Target, a bacterial HicB family protein: MKDFLEYKDYLGSVHFNADDEIFYGKIECIDDLISFEGNTVNDLKTAFIEAVEDYIELCKEAGKPAEKSYKGSFNIRISPAIHKKAKRQAIMQGISLNQFIQQAVEQAVTYNARQI

Starting design, a 63-residue minibinder: DDDDDDEILEIFRRVLIIAIRNPKYYIFYLRLRRRYFSSGGNGKVRAKLRRALRRALQLAAPA

A model of the two together, with the target as the first chain:
Amino acid sequence: MKDFLEYKDYLGSVHFNADDEIFYGKIECIDDLISFEGNTVNDLKTAFIEAVEDYIELCKEAGKPAEKSYKGSFNIRISPAIHKKAKRQAIMQGISLNQFIQQAVEQAVTYNARQI
Amino acid sequence: DDDDDDEILEIFRRVLIIAIRNPKYYIFYLRLRRRYFSSGGNGKVRAKLRRALRRALQLAAPA
């Protein structure tokens, strides 16, 4: 995982704009838009931390729960044929479809990490 | 003396209109407003707000 900031289980993307000569990003994997920027790497890191803290506080003020970048829950859309095969294999293994998908994702993430 | 406070109020108004149609911008609007009033509305904050708006729209653009 490169070019990501992390604080309190939030992910922040990192970009550079040459015209403004500034680093910038947003909090990733949440529906709300929270951006941050800085003239240096240290300024960017500080701005990210402030953006996360602001987000948490503003959500409380707005009466909504703060989303986190890592929820452990997400929606997918797969072909009906793959859906049937995955459900069949989960039944044969005596596990839920969610457990089967989690195992497949764990294997894929483990494989990619070994290649870094 | 360039009165950019009218421009800042227009930026807030435009972001609020967007947030009514796209709820994901509401927290962004609240944060933008907080940062402006915390600073007392000086010219450096004005430039930062314009830049923040440009970046937010750039980052929110569909893939």

All structures and binding effects described here were computed, not measured.

## Step 1: Q58N

Q58N, in the binder's third helix, was likely beneficial for binding relative to the starting design. The glutamine had only grazed target Y24, and the shorter asparagine made no steady contact. Nearby, binder R55 gained a salt bridge to target E37 and stopped packing against target N17, while binder L30 lost touch with target L58. The benefit may therefore have been indirect, through the new charge pair. This became the working design.

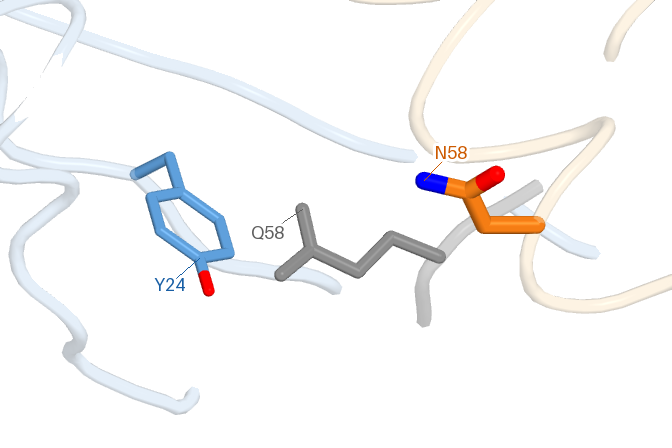
Q58N near target Y24, with the old side chain gray, the new one orange and the target's residues blue. The close-ups each come from a single predicted structure, whose polar contacts are dashed; the text goes by what most predictions agree on, which may be fewer bonds.

## Step 2: K24R

Modelled next was K24R, in the second helix, and it appeared to leave binding unaffected. The backbone hydrogen bond to target L33 survived, and arginine added a bond to the backbone of target D31. That brought no evident advantage, so lysine stayed.

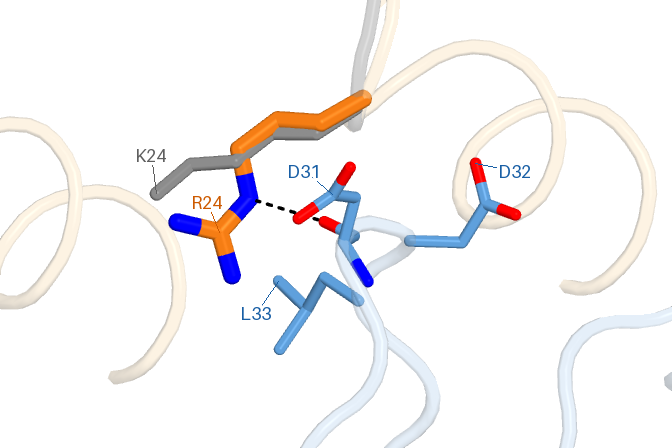
K24R beside target D31, D32 and L33.

## Step 3: K48S

When K48S was introduced into the third helix, predicted binding improved. Despite its opposite charge, the lysine had hardly reached target E37, whereas serine hydrogen-bonded to it. Binder L30 also regained its contact with target L58. A short, well-placed hydroxyl apparently served this carboxylate better than a long, flexible cation, and the change was kept.

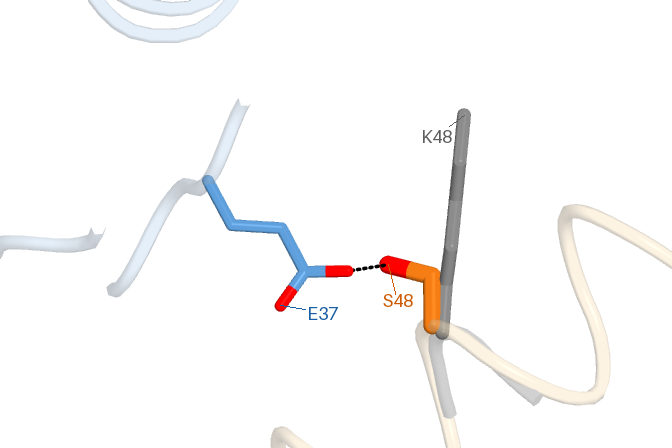
K48S beside target E37.

## Step 4: A52Q

Per the model, A52Q, one helical turn along, probably enhanced recognition of the target. Alanine had only brushed target S35; glutamine was long enough to hydrogen-bond to it and lie against target E37, where binder S48 now packed too. These gains on the target's strand seemingly outweighed some lost packing by binder L30, R31 and R34. Q52 joined the working design.

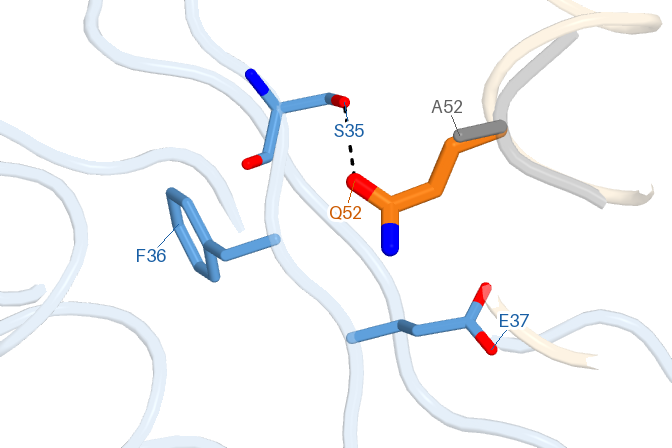
A52Q against target S35, F36 and E37.

## Step 5: F28M, R31H, R35V and R51K

Together, F28M, R31H and R35V in the second helix and R51K in the third made the binder stick far less tightly in the prediction. No reliable bound arrangement emerged, so the new contacts could not be read. Previously, binder F28 had rested on target L33, and binder R31 and R51 had paired with target D54 and E37, respectively; binder R35 had been peripheral. Disturbing several anchors at once was plausibly too much, though no single change could be blamed. All were discarded.

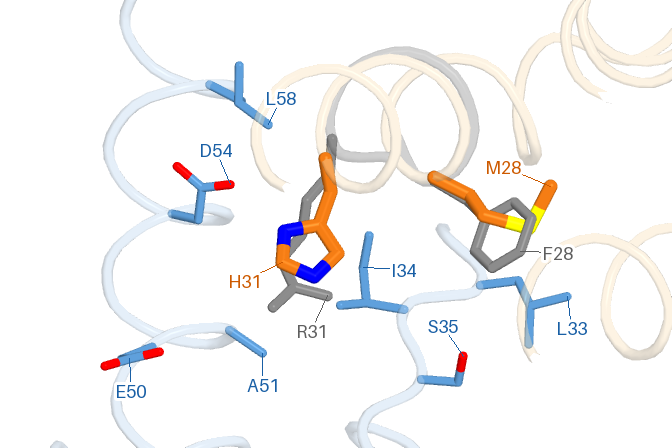
R31H and F28M with target L33, I34, S35, D54 and neighboring residues.

## Step 6: L49V

The predicted effect of L49V, in the third helix, was neutral. Neither side chain made steady contact with the target, and added packing of binder R51 on target E37 made no apparent difference. Leucine was retained.

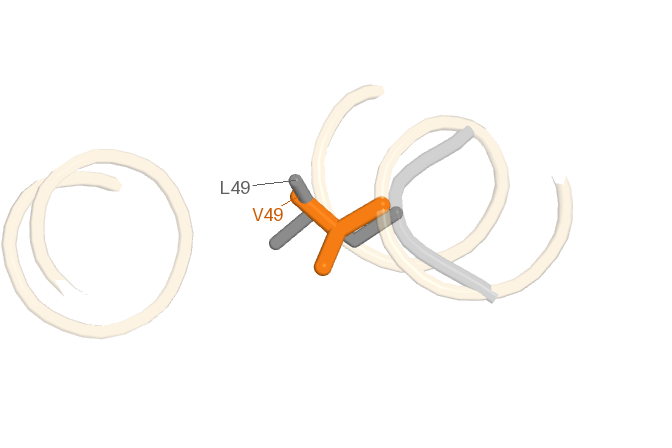
L49V, with no target residue close enough to be drawn.

## Step 7: F28H

Relative to the working design, F28H in the second helix was likely very detrimental to binding. Phenylalanine had packed on target L33 alone; histidine also touched target I34 and hydrogen-bonded to target S35. However, binder Q52 lost its own bond to that serine. The polar ring may have competed with Q52 while covering the leucine less well. Phenylalanine stayed.

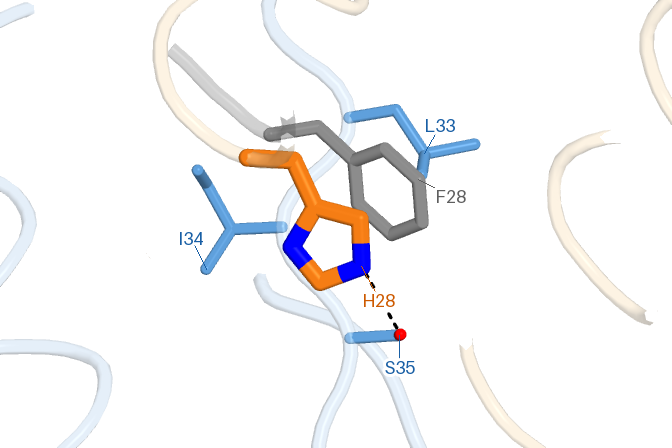
F28H against target L33, I34 and S35.

## Step 8: S48E

Here the model was given S48E, which appeared to impair binding. Serine's hydrogen bond to target E37 gave way to two carboxylates close together, and binder Q52 no longer packed there. Repulsion was the likely cost, and a new salt bridge from binder R54 to target D20 did not make up for it. The change was dropped.

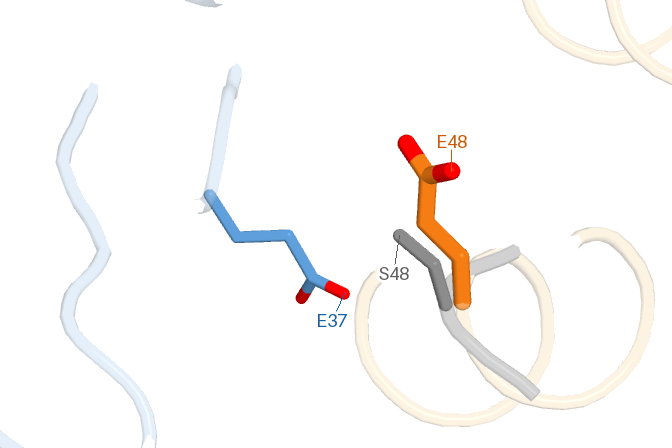
S48E beside target E37.

## Step 9: P23D, R31Y, R51W and R55Y

With P23D and R31Y in the second helix and R51W and R55Y in the third, predicted binding declined. Binder D23 made no steady contact. The aromatics all found partners: binder Y31 kept the arginine's packing and its bond to the backbone of target S35, binder W51 lay on target D20, I22 and Y24, and binder Y55 on target Y24, K26 and S35. Yet the three arginines' salt bridges, one to target D54 and two to target E37, were gone. Packing seemed a poor substitute for charge on this acidic surface, though the changes were not separated. None was kept.

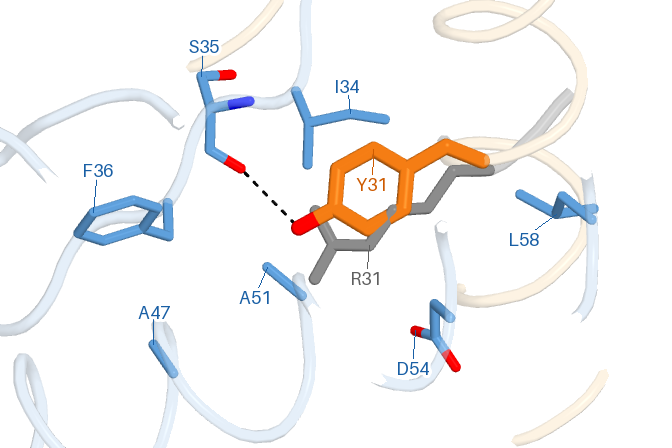
R31Y among target I34, S35, A51, D54, L58 and neighboring residues.

## Step 10: Q52R

According to the model, Q52R probably weakened recognition severely. Arginine still lay against target E37 but formed no salt bridge, and the hydrogen bond to target S35 disappeared, as did the packing of binder S48 on E37. This site seemed to reward glutamine's particular reach and bonding over extra positive charge, so Q52 remained.

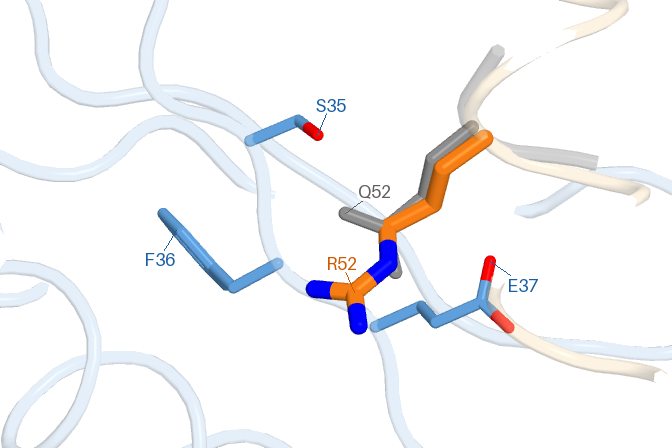
Q52R against target S35, F36 and E37.

## Step 11: Y25V

Y25V, in the second helix, was expected to make the binder hold on much less tightly. Tyrosine had packed on target L33, while the short, branched valine had no steady partner. Losing aromatic cover for that hydrophobic loop residue was the likely cause, and tyrosine was retained.

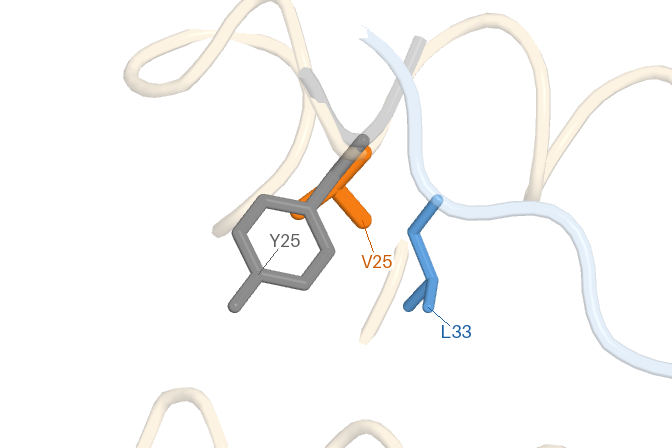
Y25V near target L33.

## Step 12: I20A, K24R, Y26V and L59E

For I20A in the first helix, K24R and Y26V in the second, and L59E in the third, the computed effect on binding was favorable. Binder positions 20 and 26 had no steady target contact before or after. Binder R24 again bonded to the backbone of target D31 and now packed on target D32 and L33, though it came close to the positive target K26. Binder E59 formed a salt bridge with that lysine, where leucine had by then made no steady contact.

Since K24R alone had been neutral, the new charge pair was a plausible contributor, perhaps also easing arginine's approach, but it was never tested separately. All four changes entered the working design.

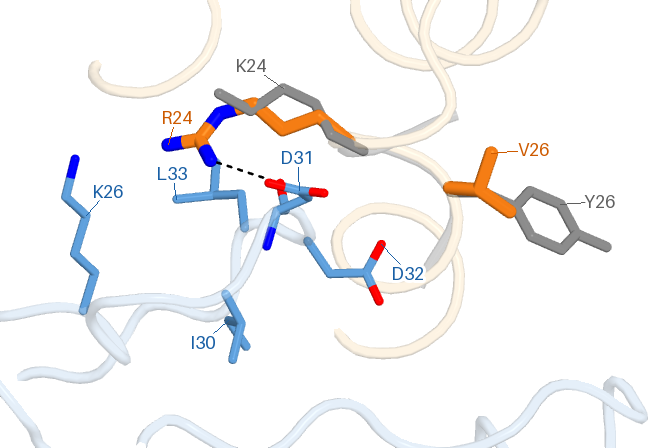
K24R and Y26V with target K26 and the loop from I30 to L33.

## Step 13: F28H

In this updated background, F28H was likely to be strongly detrimental to binding. Histidine again reached beyond target L33 to I34 and S35, while binder R24 lost its packing on target D32 and L33. This time no loss of the binder Q52 hydrogen bond appeared, so competition for the serine could not be the whole explanation. A need for a nonpolar ring against the leucine fitted both results better. F28 stayed.

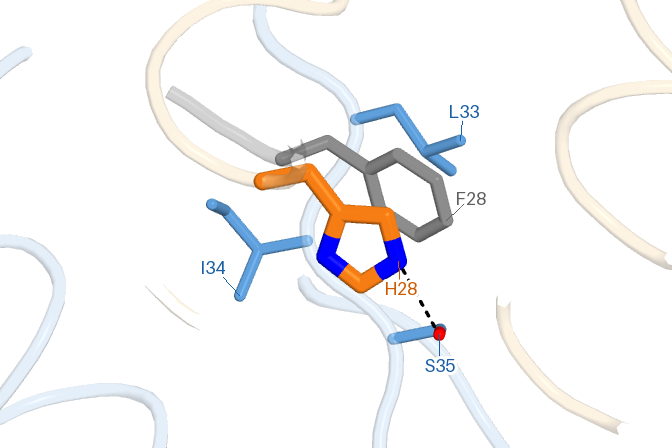
F28H beside target L33, I34 and S35.

## Step 14: P23S

As modelled, P23S in the second helix appeared to leave binding much as it was. Proline and serine each only skimmed target D32, consistent with a position on the rim of the interface. Proline was kept.

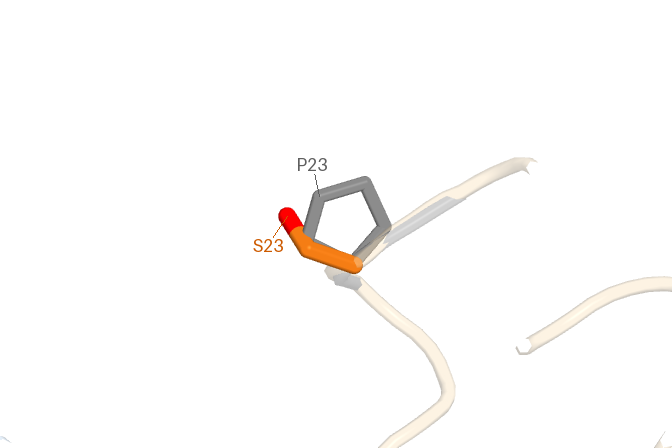
P23S, with no target residue near enough to be shown.

## Step 15: A56G

When A56G was placed in the third helix, predicted binding fell. Both residues made only glancing contact with target L33, so the contacts did not explain the loss. Glycine's poor helix propensity may have mattered, and the change was set aside.

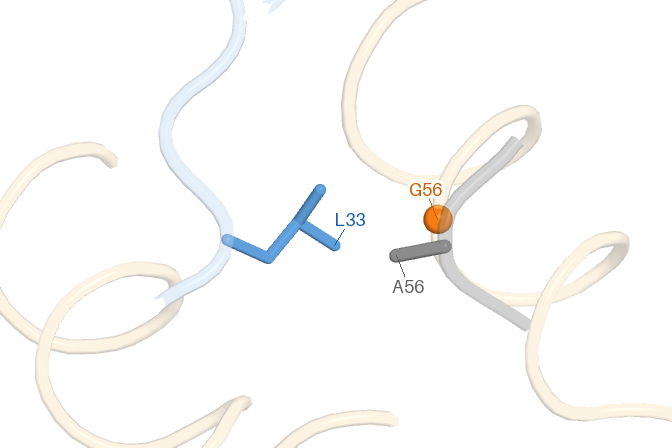
A56G near target L33.

## Step 16: R51A

By the model's reckoning, R51A probably impaired recognition greatly. The third-helix arginine had packed on target D20 and formed a salt bridge with target E37; alanine lost both and scarcely reached the glutamate. As a lone change, this gave direct support for the arginine's importance, and R51 was retained.

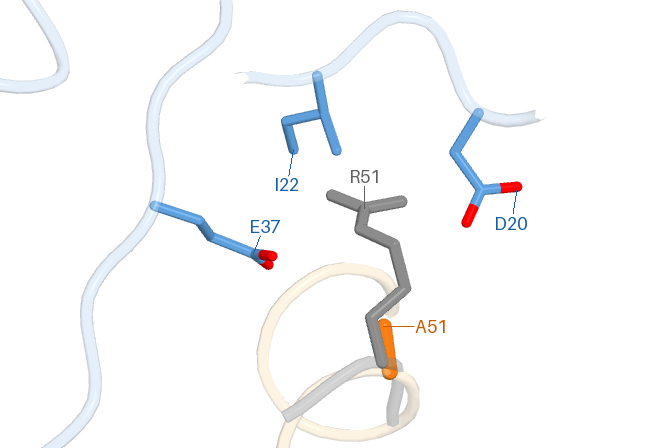
R51A with target D20, I22 and E37.

## Step 17: I8G, R13E, I27L and S39A

Combining I8G and R13E in the first helix with I27L and S39A in the second was predicted to loosen the binder's grip. Only position 27 had steady target contacts. Isoleucine had nestled among target I34, Y55, L58 and K64, whereas leucine kept only Y55 of these and picked up target D32. Binder R24 also lost its bond to the backbone of target D31. A poorer fit in the pocket was plausible, but so was an effect on the fold from glycine in a helix. The set was not adopted.

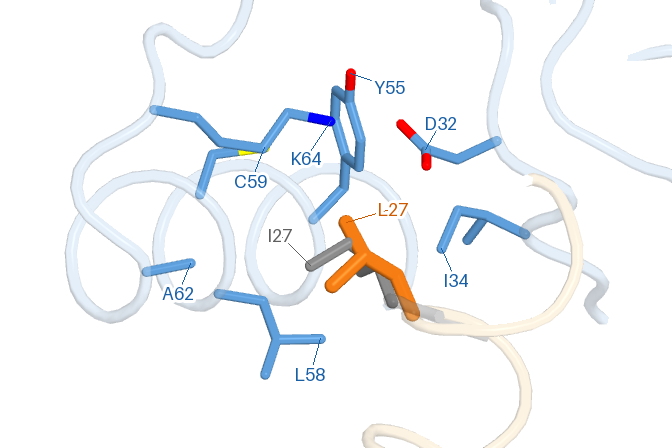
I27L among target D32, I34, Y55, L58, K64 and neighboring residues.

## Step 18: A56V

The predicted effect of A56V was unfavorable. Like alanine, valine only grazed target L33, but the salt bridge from binder E59 to target K26 was lost. Branched valine may have nudged the third helix; like glycine, it also suits helices less well than alanine. A56 stayed.

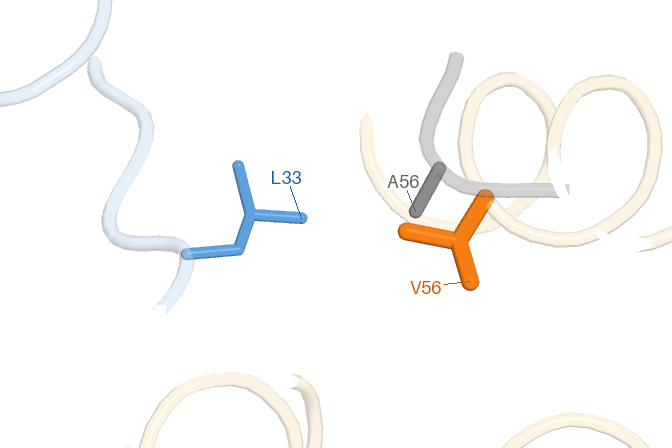
A56V near target L33.

## The resulting design

The best design came from step 12 and carried I20A, K24R, Y26V, K48S, A52Q, Q58N and L59E. Its predicted binding was far better than that of the start, and its interface was modelled with confidence.

Final sequence: DDDDDDEILEIFRRVLIIAARNPRYVIFYLRLRRRYFSSGGNGKVRASLRRQLRRALNEAAPA

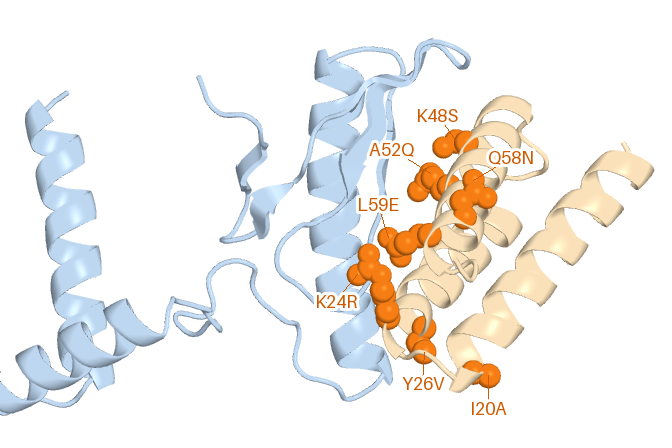
The whole final complex, with the target pale blue, the binder pale orange and the side chains that differ from the start as orange spheres.

## What this target wants

The predictions favored hydrophobic packing flanked by matched charges. On the binder's second helix, that meant aromatic Y25 and F28 against target L33, with I27 in the pocket beside target Y55. Binder R31 and R34 paired with target D54, E57 and E61, although I27 and these arginines were never changed alone.

On the third helix, the predictions favored a small hydroxyl at 48 and arginine at 51 for target E37, supported by binder R55, and glutamine at 52 for target S35. Alanine suited 56. Asparagine at 58 appeared to help indirectly, and glutamate at 59 opposite target K26 belonged to a favorable combination.

They disfavored valine at binder position 25, histidine at 28, an acid at 48, alanine at 51, arginine at 52, and glycine or valine at 56, as well as the set that traded salt-bridging arginines for aromatics. Additional contacts alone did not ensure better predicted binding.